# Nanobody substitutions against a MarR family regulator

The target was a MarR family transcriptional regulator from Bacillales.

Target sequence: MGAWGTGLYDDDTTCDVRDEFLEYFLAGHTAEEATKAILAEYEEEFSLDEDLEVLSLVYIGLAGIQIKKKCLLDHVRQTTIACIDKGADLELWEEAEKKDYQERKEILLQFKQKLIAYK

Starting nanobody, numbered sequentially along the chain: EVQLVESGGGVVQPGGSLRLSCAASGFTSKAYVMYWYRQAAGIERELIAAIRLLDRTYYVDSVKGRFTISRDNSENTMYLQMNSLRAEDTGLYYCARGPIGYPAMEISISRIQSWGQGTLVTVSS

Computed backbone of the complex, before any changes:
Amino acid sequence: MGAWGTGLYDDDTTCDVRDEFLEYFLAGHTAEEATKAILAEYEEEFSLDEDLEVLSLVYIGLAGIQIKKKCLLDHVRQTTIACIDKGADLELWEEAEKKDYQERKEILLQFKQKLIAYK
Amino acid sequence: EVQLVESGGGVVQPGGSLRLSCAASGFTSKAYVMYWYRQAAGIERELIAAIRLLDRTYYVDSVKGRFTISRDNSENTMYLQMNSLRAEDTGLYYCARGPIGYPAMEISISRIQSWGQGTLVTVSS
């Protein structure tokens, strides 16, 4: 269980995506198969053009677990970096305390560096 | 402007049913965690149910199996179907909007962004 904080897995969406990916992966599916299934579920109702904040969380959830399992897909990596460059979910934090907004922003930038440095 | 308007409260006998509605405006509710809270006399508001992304639902134990939260995203409206009502379900029922990226059932009430005015449910024998 994550805390109510600024961390990558401190929200239900990133945690759901992580758990769903692991469920597919442990059942014998490839990272690509798991990713395709998860994205299809969310992209039925949400798009990057209109729902950047929602899909940023989905991609962050995928990218984080794929790094941990050493199977980060290039298109997940690139799309997550693009999401962070566009602001990711930071708009949702604009009404939060300034300290929390800055902390979330720093965590996202650190995650971006981790994505860039992958392999 | 964010607005939440509850309706559907009323007086009902024990064992009866009511359906509450929460009409949302000023935002698209499907992306947000939406809540039902209730407040009985002399008690703090208590969370009873939540609905979030992909219409995943959560309930506190005291209402599981009796209450169903749902929403119609085309109408931007959330519902609470209350069946098998009991006297202890009497209270003022509020809908509320939570943040997108927060754990739905672990939210502090101070993190609630917007509240409705409440609709009264009275279960009387």
């Amino acid at each position: 269980m994550g805390a109510w904080g600024t961390g990558l897995y401190d929200d239900d969406t990133t945690c759901d995506v992580r758990d769903e990916f692991l469920e597919y992966f442990l059942a014998g599916h490839t990272a690509e198969e798991a990713t395709k299934a998860i994205l299809a579920e969310y992209e039925e109702e949400f798009s990057l053009d209109e729902d950047l904040e929602v899909l940023s969380l989905v991609y962050i959830g995928l990218a984080g677990i794929q790094i941990k399992k050493k199977c980060l897909l290039d298109h997940v990596r690139q799309t997550t970096i693009a999401c962070i460059d566009k602001g990711a979910d930071l708009e949702l934090w604009e009404e939060a305390e300034k300290k929390d907004y800055q902390e979330r922003k720093e965590i996202l930038l650190q995650f971006k560096q981790k994505l860039i440095a992958y392999k | 402007e964010v607005q939440l308007v509850e309706s559907g409260g009323g007086v009902v006998q024990p064992g009866g049913s009511l359906r509450l509605s929460c009409a949302a405006s000023g935002f698209t509710s499907k992306a947000y965690v939406m809540y039902w809270y209730r407040q009985a006399a002399g008690i703090e508001r208590e969370l009873i149910a939540a609905i979030r992304l992909l219409d995943r639902t959560y309930y506190v134990d005291s209402v599981k199996g009796r209450f169903t939260i749902s929403r119609d995203n085309s109408e931007n409206t959330m519902y609470l179907q209350m069946n098998s009502l009991r006297a202890e379900d009497t209270g003022l029922y509020y809908c509320a909007r939570g943040p997108i990226g927060y754990p739905a059932m672990e939210i502090s009430i101070s993190r609630i962004q917007s509240w409705g005015q409440g609709t009264l449910v009275t279960v009387s024998s």

All structures and binding outcomes described here were computed, and none was measured.

## Variant 1: lysine 30 to proline

In the starting nanobody, the first template, Lys30 of CDR1 hydrogen-bonded to the backbone of target Glu45 and lay against target Phe46. Proline here was predicted to diminish binding sharply, and the template was kept.

No reliable bound structure emerged. Proline cannot donate that hydrogen bond and restricts the backbone, either of which could explain the loss.

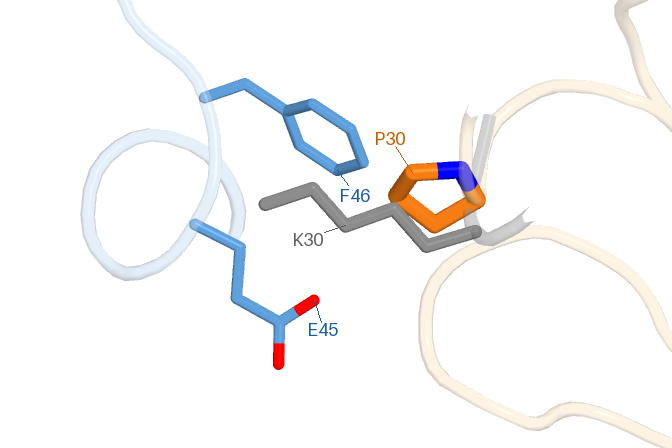
Lysine 30 to proline, overlaid on the template pose near target Glu45 and Phe46, with the old side chain gray, the new one orange and target residues blue. In every panel, a dashed line is a polar contact in that particular model; the discussion ignores those that don't recur across predictions.

## Variant 2: glycine 101 to isoleucine, tyrosine 102 to glycine, arginine 111 to tyrosine

In CDR3, Gly101 only grazed target Asp11 and Leu57, while Tyr102 rested on target Trp4 and Arg111 brushed it. Together the substitutions were predicted to boost binding, and this variant became the template.

Ile101 nestled against target Asp11, Leu57, Leu92 and Trp93. The backbone of Gly102 hydrogen-bonded to target Asp11 and the Asp12 backbone, and Tyr111 met target Met1. Filling a largely hydrophobic patch with isoleucine plausibly helped, although no substitution was tested alone.

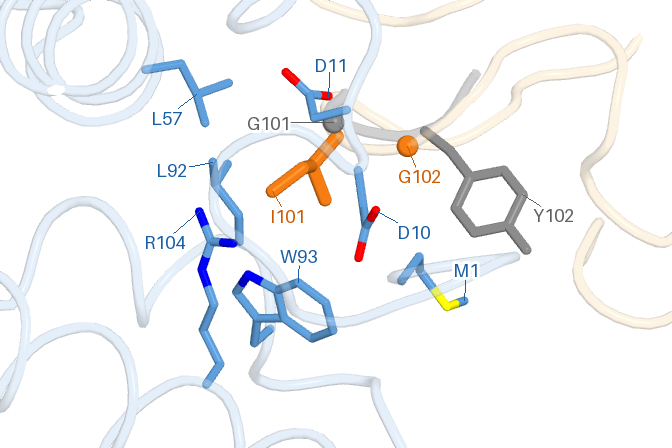
Glycine 101 to isoleucine and tyrosine 102 to glycine, with target Asp11, Leu57, Leu92 and Trp93.

## Variant 3: arginine 52 to leucine, glycine 102 to histidine

Arg52 of CDR2 formed salt bridges with target Asp12 and Asp16 and a hydrogen bond with target Thr13. Gly102 made the backbone bonds just described. The pair was predicted to diminish binding greatly and was dropped.

The nanobody could not be placed with confidence. Leucine cannot pair with aspartate, a likely cost, but the histidine may also have contributed.

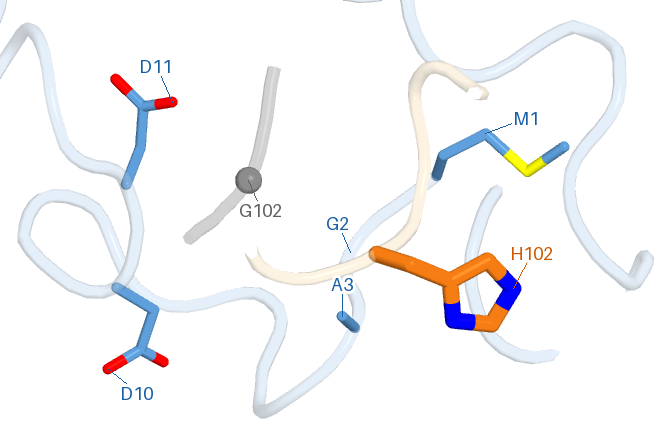
Glycine 102 to histidine, overlaid on the template pose near target Met1, Asp10 and Asp11.

## Variant 4: proline 99 to valine

Pro99 of CDR3 leaned on target Met1. With valine, predicted binding diminished steeply, so proline stayed.

Val99 only skimmed target Leu92 and Ala96, the nanobody shifted, and Gly102 lost its bond to target Asp11. The proline ring may have held CDR3 in a shape that positioned its neighbors.

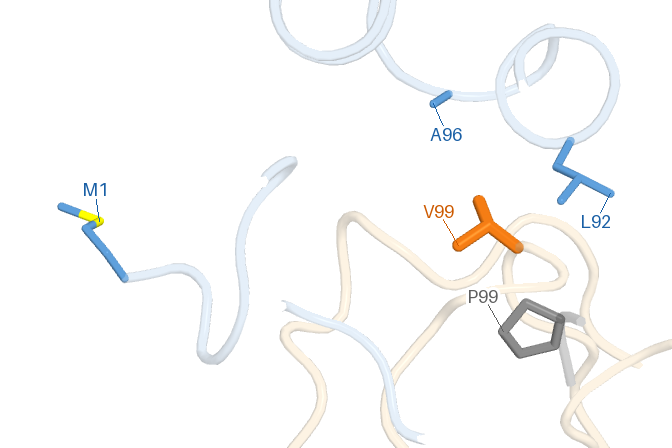
Proline 99 to valine, with target Met1, Leu92 and Ala96.

## Variant 5: serine 29 to aspartate, glutamine 113 to histidine

Neither Ser29 of CDR1 nor Gln113 of CDR3 touched the target consistently. Replacing both was predicted to boost binding, and both substitutions entered the template.

Asp29 made no lasting contact, and His113 just reached target Glu95. Elsewhere, Lys30 gained a salt bridge to target Asp51, and Tyr111 settled on target Trp4. Leu53 and Ile101 lost their packing against target Thr13 and Leu57, respectively, and Gly102 lost its bond to target Asp11. These mixed changes did not clearly explain the gain.

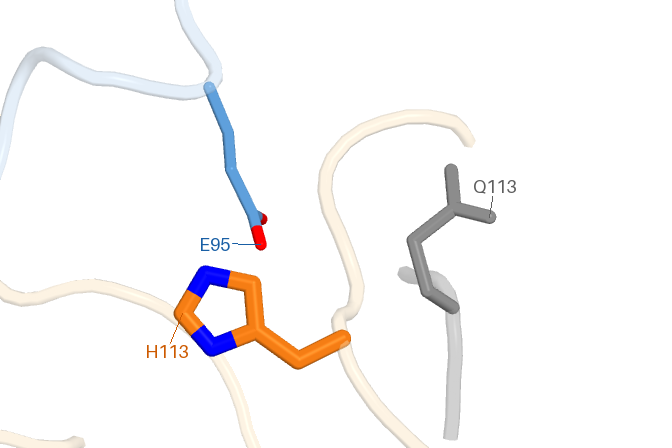
Glutamine 113 to histidine, with target Glu95.

## Variant 6: valine 33 to threonine, tyrosine 111 to arginine

Val33 of CDR1 had no stable contact with the target, whereas Tyr111 lay against target Trp4. The combination was predicted to diminish binding severely and was not adopted.

Thr33 likewise made no lasting contact, and Arg111 merely brushed target Trp4. Lost aromatic packing was a plausible cause, though a polar threonine might also have disturbed the nanobody's own structure.

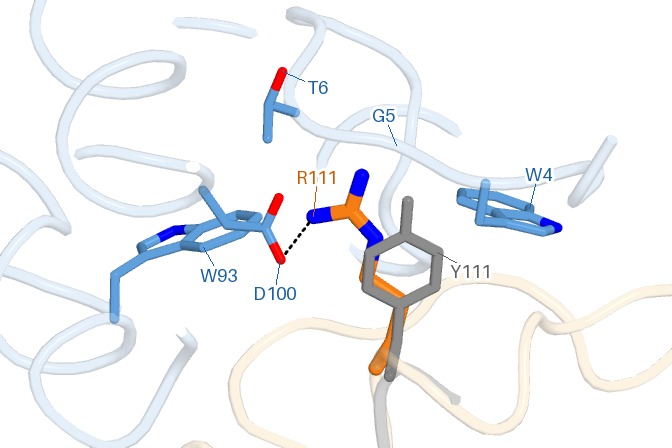
Tyrosine 111 to arginine, with the template overlaid on the variant pose near target Trp4, Trp93 and Asp100.

## Variant 7: isoleucine 107 to methionine

Ile107 of CDR3 sat against target Trp4. Methionine was predicted to leave binding essentially unchanged, and the template retained isoleucine.

Met107 touched the same ring, suggesting that either hydrophobic side chain could serve.

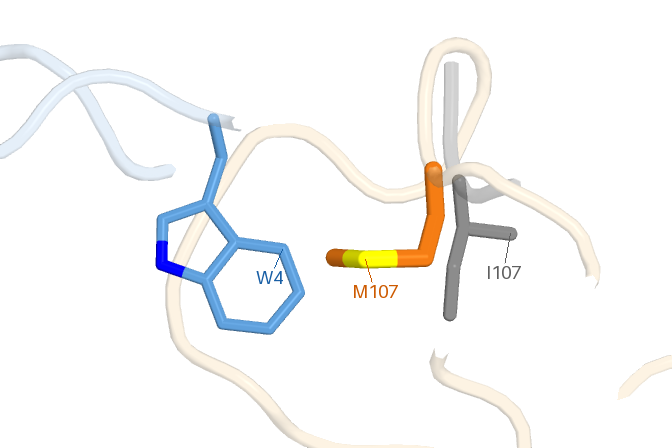
Isoleucine 107 to methionine, with target Trp4.

## Variant 8: lysine 30 to methionine, alanine 31 to valine

Lys30 engaged the target's Glu45 backbone, Phe46 and Asp51, while neighboring Ala31 lightly touched target Val54 and Leu92. Predicted binding was greatly diminished, and the template stood.

There was no dependable pose to inspect. Methionine is long like lysine but lacks the charged amino group, so it probably forfeited the polar contacts, as proline would have. Crowding by valine could not be excluded.

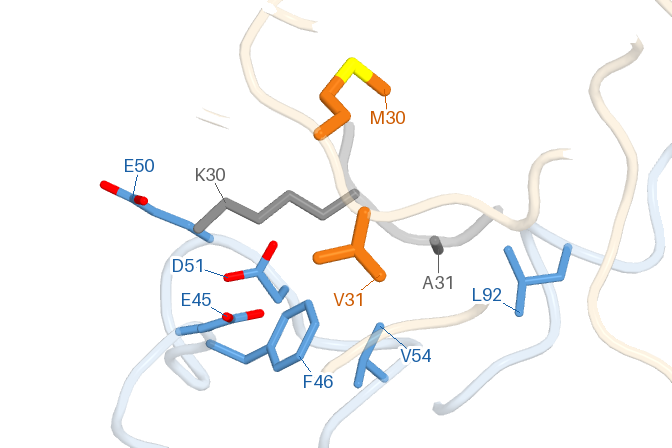
Lysine 30 to methionine and alanine 31 to valine, overlaid on the template pose near target Glu45, Phe46, Asp51 and Val54.

## Variant 9: serine 108 to proline

Ser108 of CDR3 had no persistent partner on the target. Proline was predicted to boost binding and was carried into the template.

Pro108 packed against target Trp4. In addition, Ala31 gained contact with target Glu53, and Tyr111 hydrogen-bonded to target Asp100. Proline rings sit well on aromatic faces, and this one may also have steadied the loop.

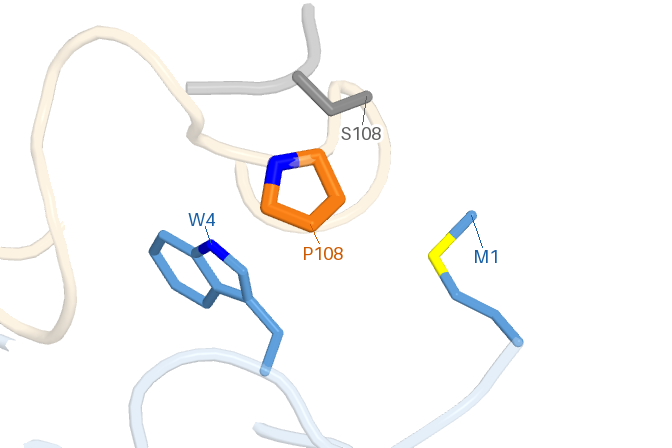
Serine 108 to proline, with target Met1 and Trp4.

## Variant 10: arginine 52 to leucine

Arg52 lay along target Asp12 and formed salt bridges with it and with target Asp16. On its own, leucine was predicted to diminish binding, so arginine remained.

Leu52 still touched target Asp12, but the salt bridges vanished, as did the packing of Ala31 against target Glu53. Charge therefore seemed to matter beyond simple contact. The larger loss in variant 3 hinted at an added cost from His102, although the templates differed.

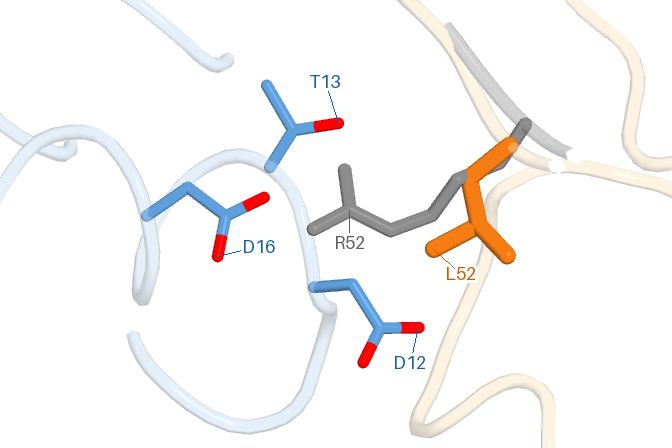
Arginine 52 to leucine, with target Asp12, Thr13 and Asp16.

## Variant 11: leucine 54 to valine, isoleucine 100 to valine, isoleucine 101 to glycine

Leu54 of CDR2 rested on target Glu41 and Tyr42. In CDR3, Ile100 covered target Leu57 and Leu92, and Ile101 covered target Trp4, Leu92 and Trp93. Shrinking all three was predicted to diminish binding sharply, and the variant was set aside.

Val54 kept the same partners, but Val100 and Gly101 made only glancing contacts. The nanobody shifted and its contacts rearranged, with Arg56 losing a salt bridge to target Asp16. Poorer coverage of the hydrophobic patch was a likely cause, though each substitution's share was unknown.

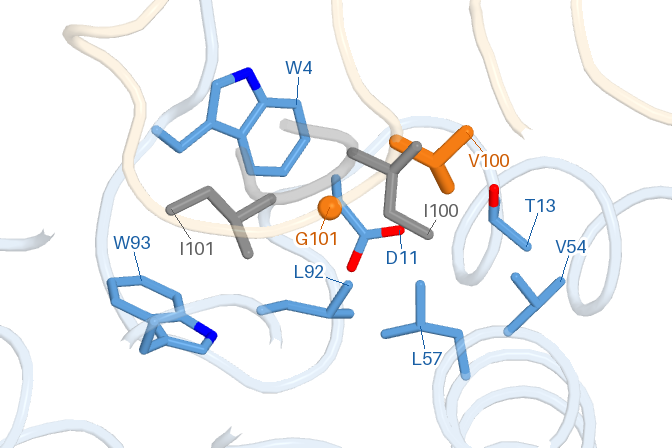
Isoleucine 100 to valine and isoleucine 101 to glycine, with target Trp4, Leu57, Leu92 and Trp93.

## Variant 12: proline 103 to arginine, tyrosine 111 to alanine

Both CDR3 residues touched target Trp4, and Tyr111 also contacted target Ala96 and hydrogen-bonded to target Asp100. The prediction was for greatly diminished binding, which left the template as it was.

Neither new residue held a contact. The pose moved, Pro108 came off target Trp4, and His113 lost a hydrogen bond to target Glu95. Together the substitutions probably dismantled the cluster of rings around the tryptophan.

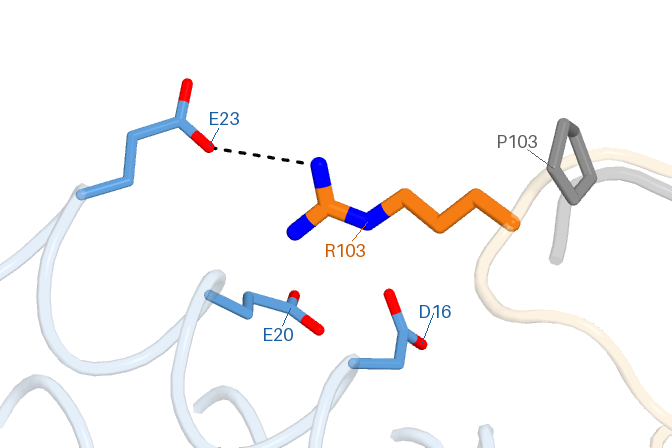
Proline 103 to arginine, with the template overlaid on the variant pose near target Asp16, Glu20 and Glu23.

## Variant 13: leucine 54 to valine, glycine 102 to methionine

Leu54 contacted target Glu41 and Tyr42, while Gly102 by now only skirted target Trp4, Gly5 and Asp10 through Asp12. These substitutions were predicted to diminish binding strongly, and neither was kept.

Val54 again retained its partners, and Met102 reached target Trp4. However, Ala31, Pro108 and Tyr111 lost their packing against target Glu53, Trp4 and Ala96, respectively. Methionine may have displaced its neighbors, or the shorter valine may have fitted less well.

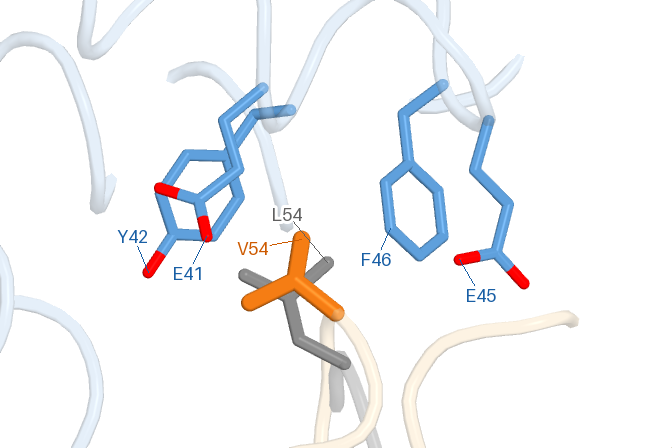
Leucine 54 to valine, with target Glu41, Tyr42, Glu45 and Phe46.

## Variant 14: arginine 52 to aspartate, arginine 56 to histidine

In CDR2, Arg52 formed salt bridges with target Asp12 and Asp16, and Arg56 with target Asp16, Glu20 and Glu41. Replacing them was predicted to diminish binding severely, so both arginines stayed.

No convincing complex was obtained. Aspartate would probably be repelled by this acidic surface, and histidine, shorter and mostly neutral, would be a poor stand-in for arginine.

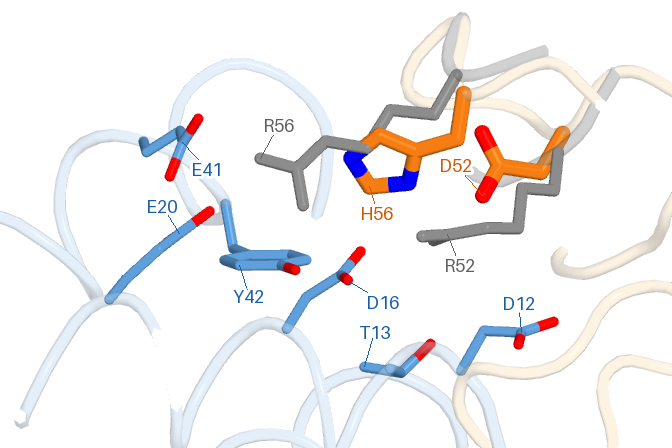
Arginine 52 to aspartate and arginine 56 to histidine, overlaid on the template pose near target Asp12, Asp16, Glu20 and Glu41.

## Variant 15: glycine 102 to phenylalanine

Gly102 sat loosely beside target Trp4, Gly5 and Asp10 through Asp12. Predicted binding stayed about level with phenylalanine, and glycine remained in the template.

Phe102 made similarly faint contacts. The position evidently had room for a large side chain, so bulk alone was unlikely to explain the losses in the variants carrying His102 or Met102.

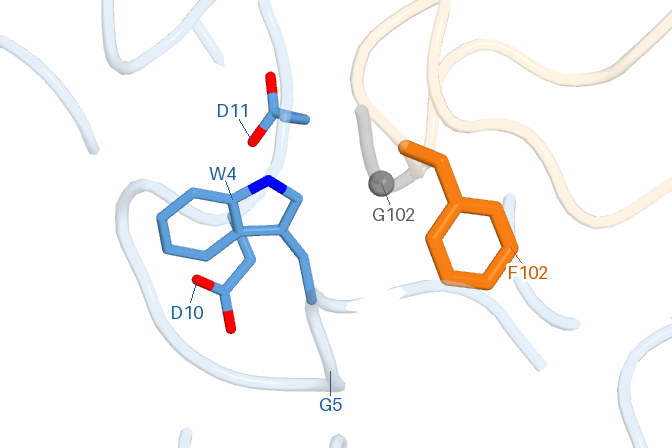
Glycine 102 to phenylalanine, with target Trp4, Gly5, Asp10 and Asp11.

## Variant 16: arginine 56 to asparagine, proline 103 to lysine

Arg56 paired with target Asp16, Glu20 and Glu41, and Pro103 lay on target Trp4. This combination was predicted to diminish binding steeply and was discarded.

Its placement on the target was uncertain. Asparagine lacks arginine's reach and charge, and lysine lacks proline's ring, so either site could have been responsible.

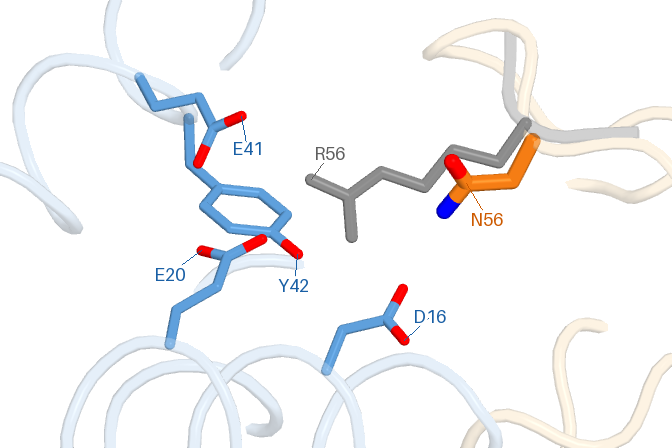
Arginine 56 to asparagine, overlaid on the template pose near target Asp16, Glu20 and Glu41.

## Variant 17: lysine 30 to tyrosine, proline 108 to leucine

Lys30 contacted the target's Glu45 backbone, Phe46 and Asp51, while Pro108 rested on target Trp4. Predicted binding diminished greatly, and the template was retained.

No trustworthy pose resulted. As in the other variants lacking Lys30, losing its charged tip was a plausible cause, though leucine might also have loosened CDR3.

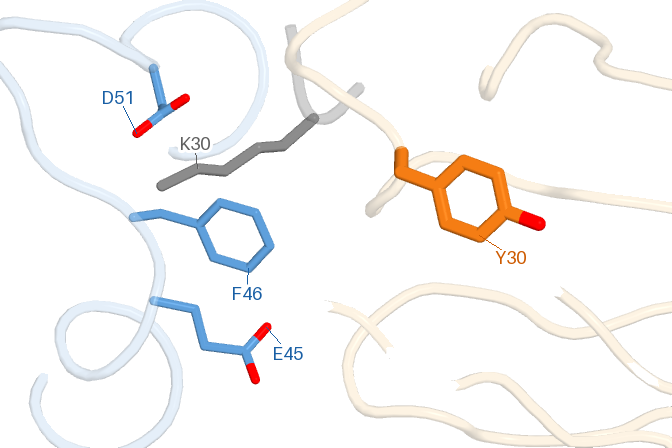
Lysine 30 to tyrosine, overlaid on the template pose near target Glu45, Phe46 and Asp51.

## The final design

Variant 9 was the best overall. It carried serine 29 to aspartate, glycine 101 to isoleucine, tyrosine 102 to glycine, serine 108 to proline, arginine 111 to tyrosine and glutamine 113 to histidine. Together these were predicted to boost binding greatly over the start, with a confidently modelled interface.

Final sequence: EVQLVESGGGVVQPGGSLRLSCAASGFTDKAYVMYWYRQAAGIERELIAAIRLLDRTYYVDSVKGRFTISRDNSENTMYLQMNSLRAEDTGLYYCARGPIIGPAMEIPISYIHSWGQGTLVTVSS

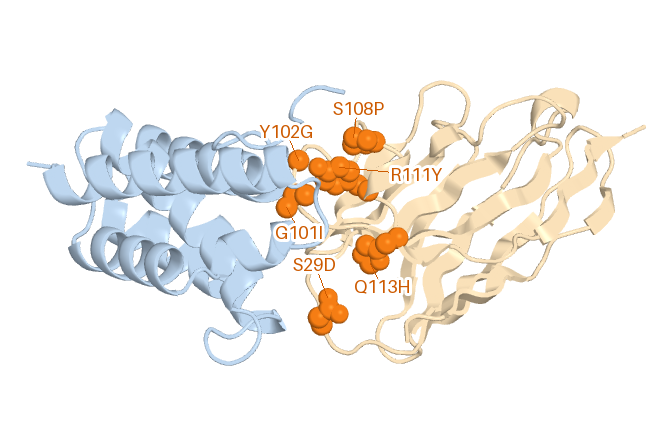
The final complex, with the target pale blue, the nanobody pale orange and side chains that differ from the start as orange spheres.

## What this target wants from a binder

The predictions favored long, positively charged side chains facing the target's acids. Arg52 and Arg56 served target Asp12, Asp16, Glu20 and Glu41, while Lys30 reached target Asp51 and the Glu45 backbone. Nearby, the nanobody's Leu53 and Leu54 covered target Phe46 and Tyr42.

They also favored a well-filled, largely hydrophobic CDR3 surface. Ile100 and Ile101 occupied the patch of target Leu57, Leu92 and Trp93, and Pro103, Pro108 and Tyr111 gathered around target Trp4, with Pro99 probably shaping the loop. Single substitutions supported Lys30, Arg52, Pro99 and Pro108 directly, whereas the other preferences rested on combined changes or modelled contacts.

Nanobody position 102 tolerated phenylalanine, and position 107 tolerated methionine. The predictions argued against neutralizing or reversing the positive charges, trimming the aliphatic side chains at 54, 100 and 101 together, and replacing the CDR3 prolines or Tyr111.